The target is a bacterial reverse transcriptase-like protein, possibly just one domain of it.

Target sequence: MPRNFLLYADGGSRGNPGEAAFGAVISESGKLVAELSERIGVATNNVAEYSGLIAGLRAIHQLDPEAQVLARMDSKLIVEQMSGNWKIKNHMQIP

Starting nanobody (numbered sequentially along the chain): EVQLVESGGGVVQPGGSLRLSCVASRIISNLDYMAWYRQTPGNQRDWLATIDIDAPNAYADSVKGRFTVSRDNAKNTVYLQMNSLRPEDTALYYCRDLLGGYWGQGTLVTVSS

Predicted complex (target, then binder):
């Protein structure tokens, strides 16, 4: 039976570009499962935001490769279902 | 599975130059968001340089003016040109795909006389 996770992911920089970091919080049924955070050096907001999302999704995939994930990034709602082997791709829209 | 492979490290005298390479596997779709870090024993990895196509290349103060990051998309390779090397530049050097979060295994640079 597939597990269901809630992923809150965020990232940003001080300036754009600037000192950048991301964070992610993963919960299951209202319980905290994992917290991730990482400074990445100088980068843009876009890279930091998507890096947080991808880090969170990778961590969930390690817990359950068939998990269903409800992901939130600031005001965006993203629904992901992980099934089988999937590859992380660059999800940033060019321009 | 190995997604990034650094090379070009070695022993060099102070004031010398080295060019590091980071070859990306086909899983990494582009080299638009790449960075270099270095690590000495017992310390965290220090950020050095970033390629982010939405901004000019960025450098840590400790290497600005001496190191240059670049890429060659045809070879799926990112470079770090290191000039005016100093003994304190001795470290294990890593490249990273920022978007996918992949790290290489590192290449060792030793600067000594």
């Amino acid at each position: 039976m597939p597990r269901n996770f809630l992923l809150y992911a965020d990232g940003g920089s001080r300036g754009n570009p600037g000192e950048a970091a991301f964070g992610a919080v993963i919960s299951e049924s209202g319980k905290l499962v994992a917290e991730l955070s990482e400074r990445i050096g100088v980068a843009t907001n876009n890279v930091a935001e998507y890096s947080g999302l991808i880090a969170g999704l990778r961590a969930i995939h390690q817990l359950d490769p068939e998990a269903q994930v409800l992901a939130r990034m600031d005001s965006k709602l993203i629904v992901e279902q992980m099934s089988g082997n999937w590859k992380i791709k660059n999800h940033m829209q060019i321009p | 599975e190995v997604q990034l492979v650094e090379s070009g490290g070695g022993v060099v005298q102070p004031g010398g130059s080295l060019r590091l390479s980071c070859v990306a596997s086909r899983i990494i779709s582009n080299l638009d968001y790449m960075a270099w870090y270095r690590q000495t024993p017992g310390n965290q990895r220090d950020w050095l340089a970033t390629i982010d196509i939405d901004a000019p290349n960025a450098y840590a103060d400790s290497v600005k003016g001496r190191f240059t990051v670049s890429r060659d998309n045809a070879k799926n390779t990112v470079y770090l040109q290191m000039n005016s090397l100093r003994p304190e530049d001795t470290a294990l050097y890593y490249c990273r795909d920022l978007l996918g979060g992949y790290w290489g295994q590192g290449t060792l640079v030793t600067v000594s006389s």

All structures and outcomes below are model-based predictions, and none has been checked by experiment.

The Tyr33Glu, Ala58Phe, Leu99Lys variant should bind the target less tightly than the template, meaning the best design so far, here the starting nanobody. In the template, Tyr33 (CDR1) rests on the target's Val47, Ala58 (CDR2) on its Val42, and Leu99 (CDR3) on its Tyr50 and Ile54. The variant has no reliable pose, so its contacts are unknown, but two new charges on greasy surfaces are a plausible problem.

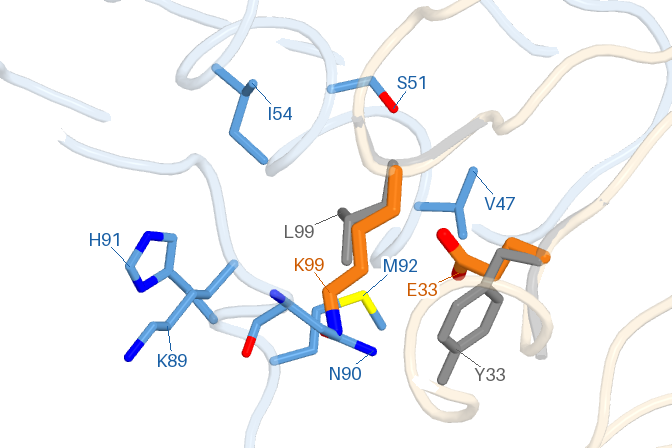
Leu99Lys and Tyr33Glu near target Val47, Ser51 and Ile54, with old side chains gray, new ones orange and the target blue. In every panel, a dashed line is a polar contact in that particular model; some don't hold up in repeat predictions, and the text doesn't count them.

With Thr50Val, Asp54Asn and Tyr102Leu, predicted binding deteriorates. Thr50 in CDR2 touches the target's Val42 and hydrogen bonds to its backbone, and valine has no hydroxyl to offer. Asp54 only grazes target Thr44 and Asn46, while Tyr102 lies against target Arg58. No clear binding mode emerges to separate the three effects.

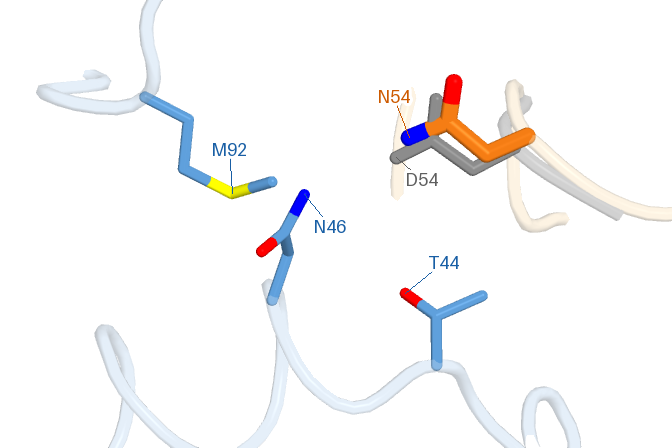
Asp54Asn beside target Thr44 and Asn46.

Of the template and the Tyr33Ile, Ala58Gly, Arg96Ser variant, the better predicted binder is the template. Arg96 in CDR3 forms a salt bridge with the target's Glu38, which serine cannot reproduce. Glycine also removes the methyl that meets target Val42, and isoleucine replaces the ring over target Val47. Any of these could explain the uncertain docking.

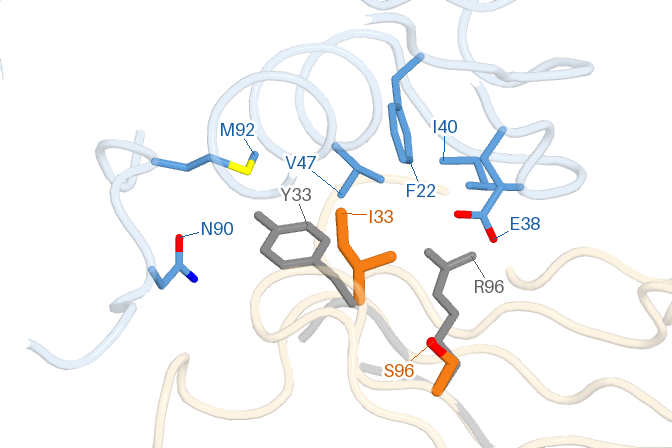
Tyr33Ile and Arg96Ser with target Glu38, Ile40 and Val47.

If Asp54Trp, Arg96Lys and Gly101Lys are tested together, they should come out behind the template. Lysine keeps the charge at 96 but lacks arginine's forked tip for pairing with target Glu38. Gly101 skims the target's Arg58, so lysine there may be repelled, and tryptophan adds bulk near target Thr44. Without a dependable pose, these remain guesses.

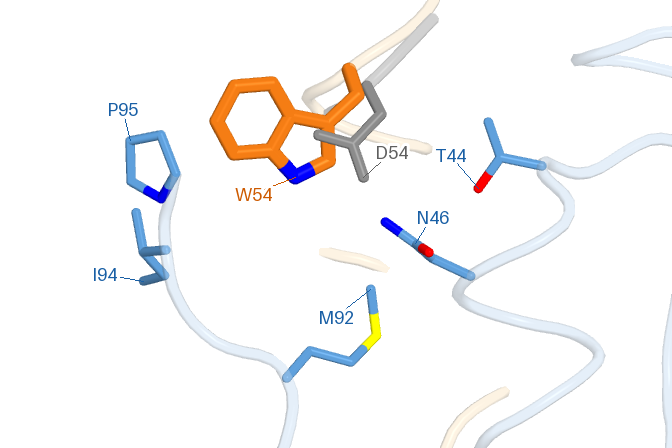
Asp54Trp near target Thr44, Asn46 and Met92.

Following Tyr33Trp, Asp52Val and Ala58Ile, the target is expected to be bound worse than by the template. Asp52 in CDR2 hydrogen bonds to both the side chain and backbone of the target's Thr44, which valine cannot do. The other edits enlarge the residues facing target Val47 and Val42, and the model cannot place the result convincingly.

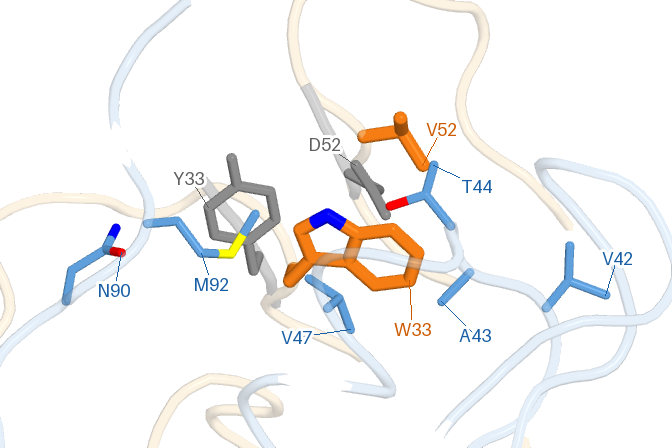
Tyr33Trp and Asp52Val with target Val42, Thr44 and Val47.

The Asp54Val, Gly101Ala, Tyr102Lys variant should bind less tightly than the template. Its pose is unresolved, but Tyr102Lys is a reasonable suspect: it swaps the ring lying on the target's Arg58 for a like charge. The other two positions make only glancing contact, although alanine could restrict the CDR3 backbone.

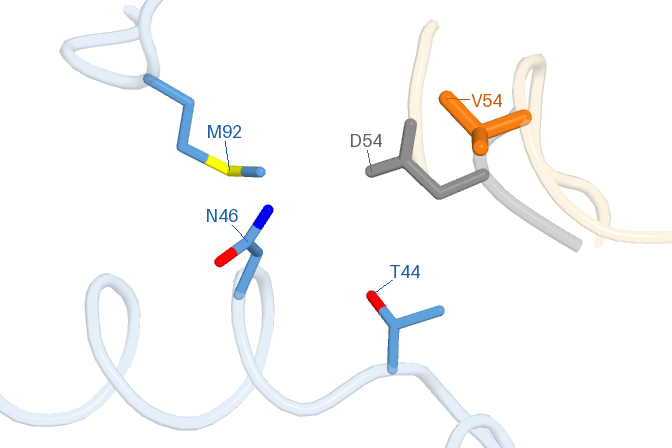
Asp54Val beside target Thr44 and Asn46.

After Asn30Asp and Ala55Glu, predicted binding remains comparable. Position 30 in CDR1 has no lasting contact either way. Ala55 in CDR2 touches the target's Pro17, whereas Glu55 hydrogen bonds to its Asn16, and the pose shifts. Framework Tyr37 moves its hydrogen bond from the backbone of target Ile40 to that of Val42, framework Trp47 trades target Gly41 for Pro17, and Asp52 gains a bond to target Asn46 as Thr50 loses its own. Gains and losses seem to cancel, and the template stays.

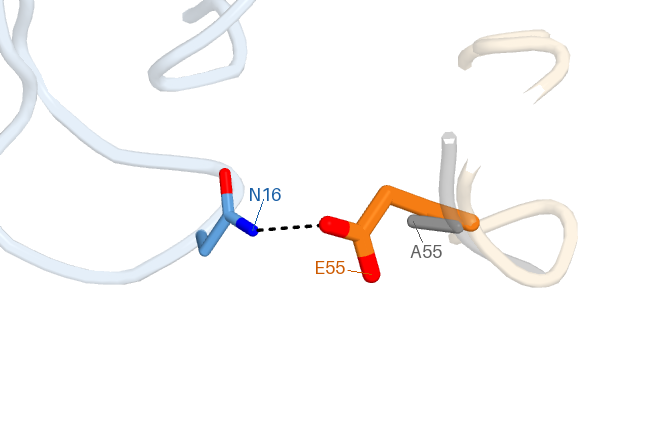
Ala55Glu with target Asn16.

Between the template and the Asp54Asn, Leu98Val variant, the prediction favors the template. Leu98 in CDR3 leans on the target's Val47, and its backbone hydrogen bonds to target Ser51. Both edits are conservative, yet no trustworthy pose results, and the old contacts don't explain why.

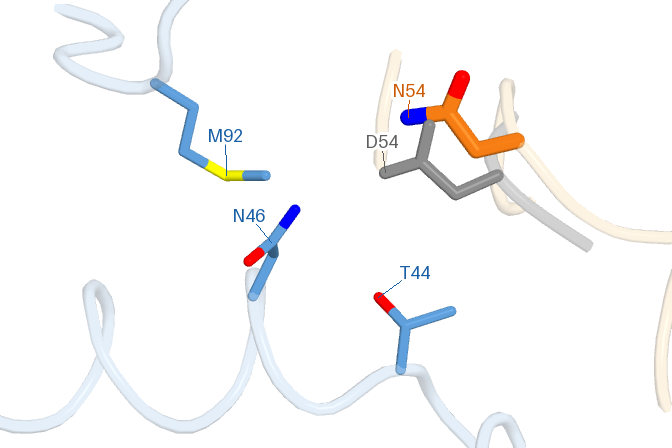
Asp54Asn next to target Thr44, Asn46 and Met92.

If tested, Asp52Gln, Ala55Ile and Leu99Val should come out behind the template. Glutamine changes the reach and charge of the group bonded to target Thr44, isoleucine adds bulk at target Pro17, and valine may be too short to span target Tyr50 and Ile54. The docking is too uncertain to say which matters.

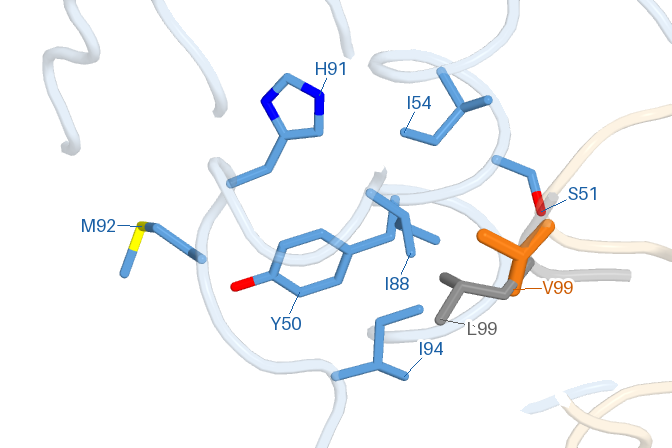
Leu99Val with target Tyr50, Ser51 and Ile54.

Following Asp52Met, Arg96Glu and Gly101Tyr, the target should be bound worse than by the template. Arg96Glu turns the salt bridge with the target's Glu38 into a likely repulsion. Methionine also gives up the side-chain hydrogen bonds to target Thr44, and tyrosine needs far more room than glycine beside target Arg58. No settled pose is found.

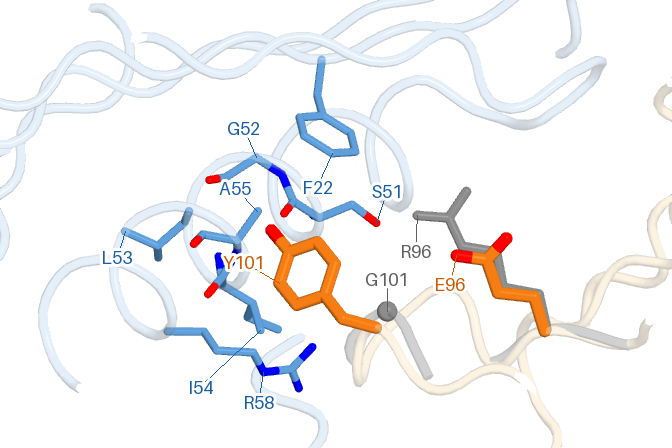
Gly101Tyr and Arg96Glu with target Phe22, Ile54 and Arg58.

The Asn30Thr, Tyr33Lys variant should bind less tightly than the template. Asn30 has no persistent contact to lose, so suspicion falls on the flexible, charged lysine replacing the ring over the target's Val47. There is no credible pose to confirm that.

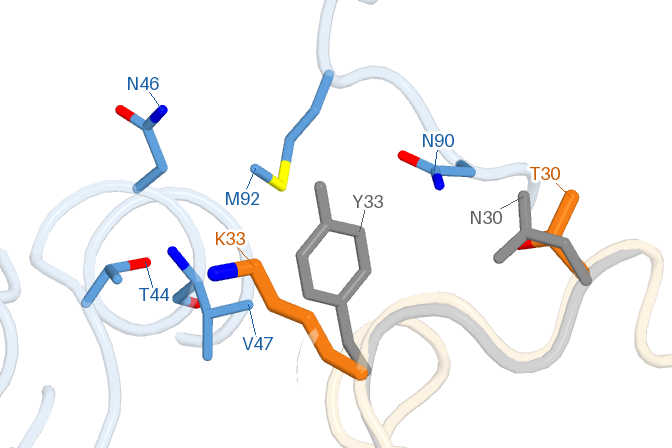
Tyr33Lys and Asn30Thr near target Thr44, Asn46 and Val47.

With Ala55Ile, Leu98Val and Gly100Met, predicted binding improves greatly, and this variant becomes the template. Ile55 keeps the contact with the target's Pro17. Val98 shifts from target Val47 to Ile40 while retaining the backbone bond to Ser51. Met100 keeps glycine's backbone bond to target Arg58 and adds a hydrophobic side chain against target Ile54.

The pose shifts too: Gly101 gains a backbone bond to target Arg58, while Asp52 loses both bonds to target Thr44 and Thr50 stops packing against target Val42. A better hydrophobic fit may outweigh those losses. No edit is isolated, though, and both Ala55Ile and Leu98Val have appeared in weaker variants, so context seems to matter.

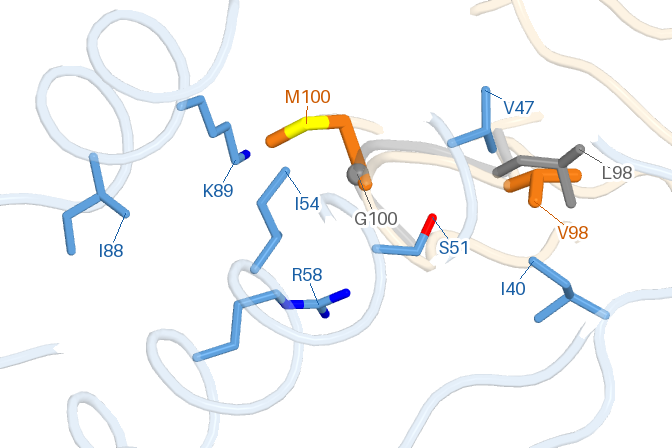
Leu98Val and Gly100Met with target Ile40, Ser51, Ile54 and Arg58.

Of the new template and its Ile55Phe, Leu99Gln, Gly101Ala variant, the better predicted binder is the template by a wide margin. Glutamine puts a polar group where Leu99 covers the target's Tyr50 and Ile54. Alanine may disturb Gly101's backbone bond to target Arg58, and phenylalanine may crowd target Pro17. The variant cannot be docked reliably.

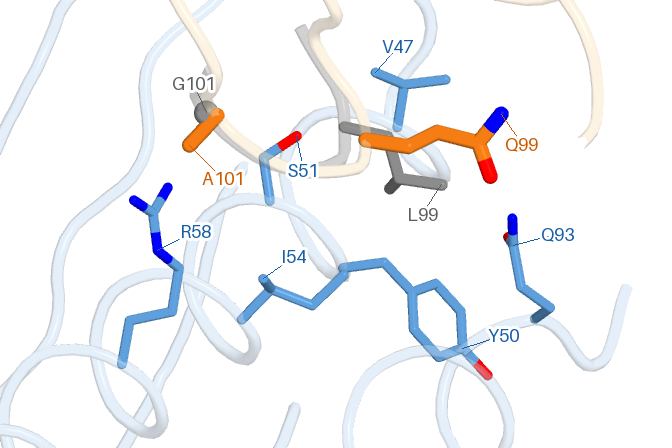
Leu99Gln and Gly101Ala with target Tyr50, Ile54 and Arg58.

If Tyr33Trp and Ala58Leu are tested, they should come out far behind the template. Both enlarge side chains that already reach the target, at its Val47 and Val42 respectively. With no clear pose, crowding is only an inference, but every variant that enlarges either position has fared worse.

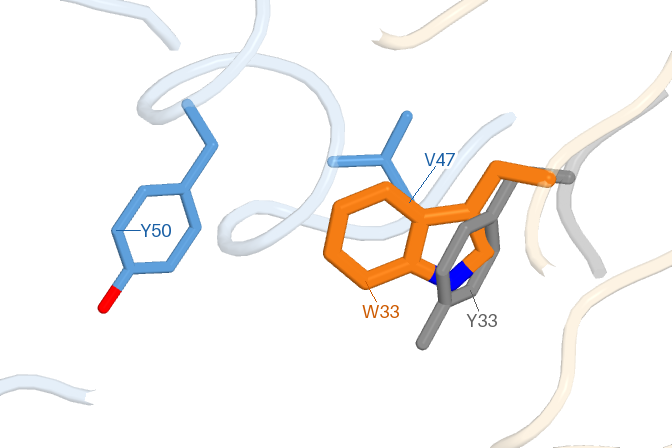
Tyr33Trp with target Val47 and Tyr50.

Following Tyr33Glu, Thr50Trp and Tyr102Gln, the target is predicted to be bound much worse than by the template. The rings facing target Val47 and Arg58 both go, and a bulky indole replaces the hydroxyl bonded to the backbone of target Val42. The model finds no convincing arrangement, and the blame cannot be divided.

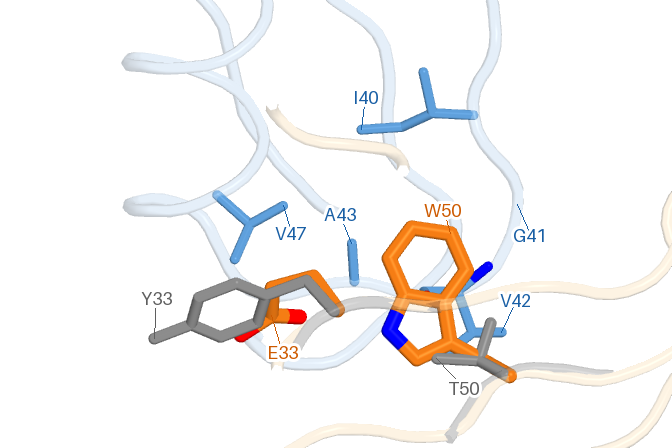
Thr50Trp and Tyr33Glu with target Gly41, Val42 and Val47.

The Tyr33His, Asp54Asn variant should bind more tightly than the template, and replaces it. His33 still rests on the target's Val47, suggesting that a compact ring is enough there. Asn54 brushes target Thr44, where Asp54 had no lasting contact in the previous template, and Met100 moves from target Ile54 to Ile88. These small changes don't fully explain the gain, and Asp54Asn also occurs in two weaker variants.

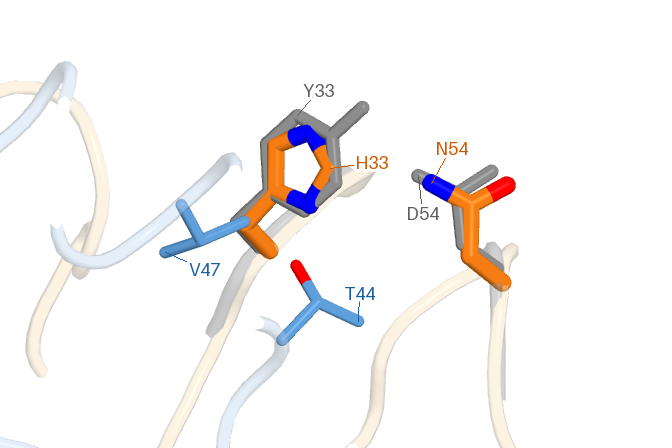
Tyr33His and Asp54Asn with target Thr44 and Val47.

After Asn30Val, Thr50Ala and Arg96Lys, predicted binding deteriorates, so the template stays. Position 30 just grazes the target's Lys89 either way. Ala50 loses threonine's bond to the backbone of target Val42. Lys96 abandons the salt bridge with target Glu38 and bonds to the backbone of target Ile40, while Tyr37 loses its bond to that same residue. Lysine's charge alone apparently does not preserve this polar network.

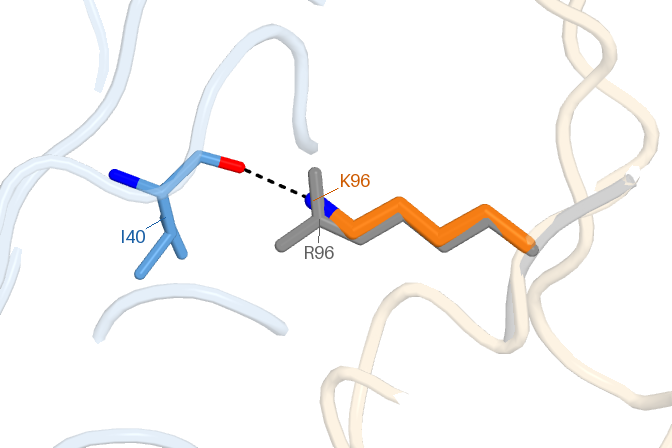
Arg96Lys with target Ile40.

The best design overall carries Tyr33His, Asp54Asn, Ala55Ile, Leu98Val and Gly100Met. It has a confidently modelled interface and is predicted to bind far better than the starting nanobody.

Final sequence: EVQLVESGGGVVQPGGSLRLSCVASRIISNLDHMAWYRQTPGNQRDWLATIDINIPNAYADSVKGRFTVSRDNAKNTVYLQMNSLRPEDTALYYCRDVLMGYWGQGTLVTVSS

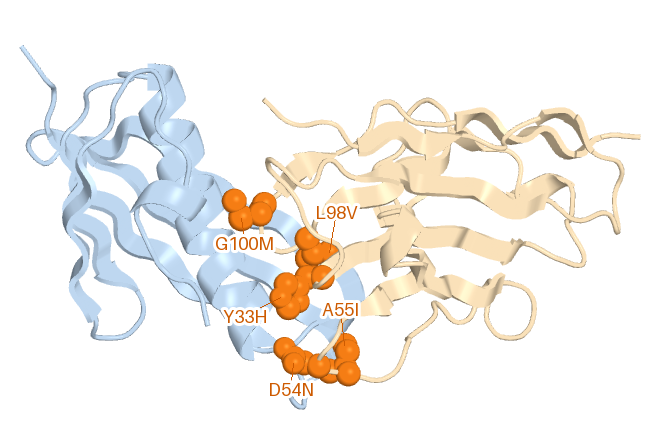
The final complex, with the target pale blue, the binder pale orange and side chains that differ from the start as orange spheres.

On the target's helical surface, the predictions favor aliphatic side chains in CDR3: Val98 against target Ile40 and Val47, Leu99 against target Tyr50, Ile54 and Ile94, and Met100 against target Ile88. The binder's backbone bonds to target Ser51 from position 98 and to target Arg58 from 100 and 101, with Tyr102 lying against that arginine. A modest ring such as His33 suits target Val47, and Ile55 suits target Pro17.

Along the target's strand, they favor keeping Arg96 for target Glu38, the hydroxyls of Tyr37 and Thr50 for the backbones of target Ile40 and Val42, Trp47 over target Gly41 and Val42, and a small Ala58. They disfavor charged or very bulky residues at binder position 33, extra bulk at 58, polar or shorter residues at 99, and replacing Thr50, Asp52, Arg96, Gly101 or Tyr102. Since every variant combines edits, these preferences are inferred from combinations rather than established one position at a time.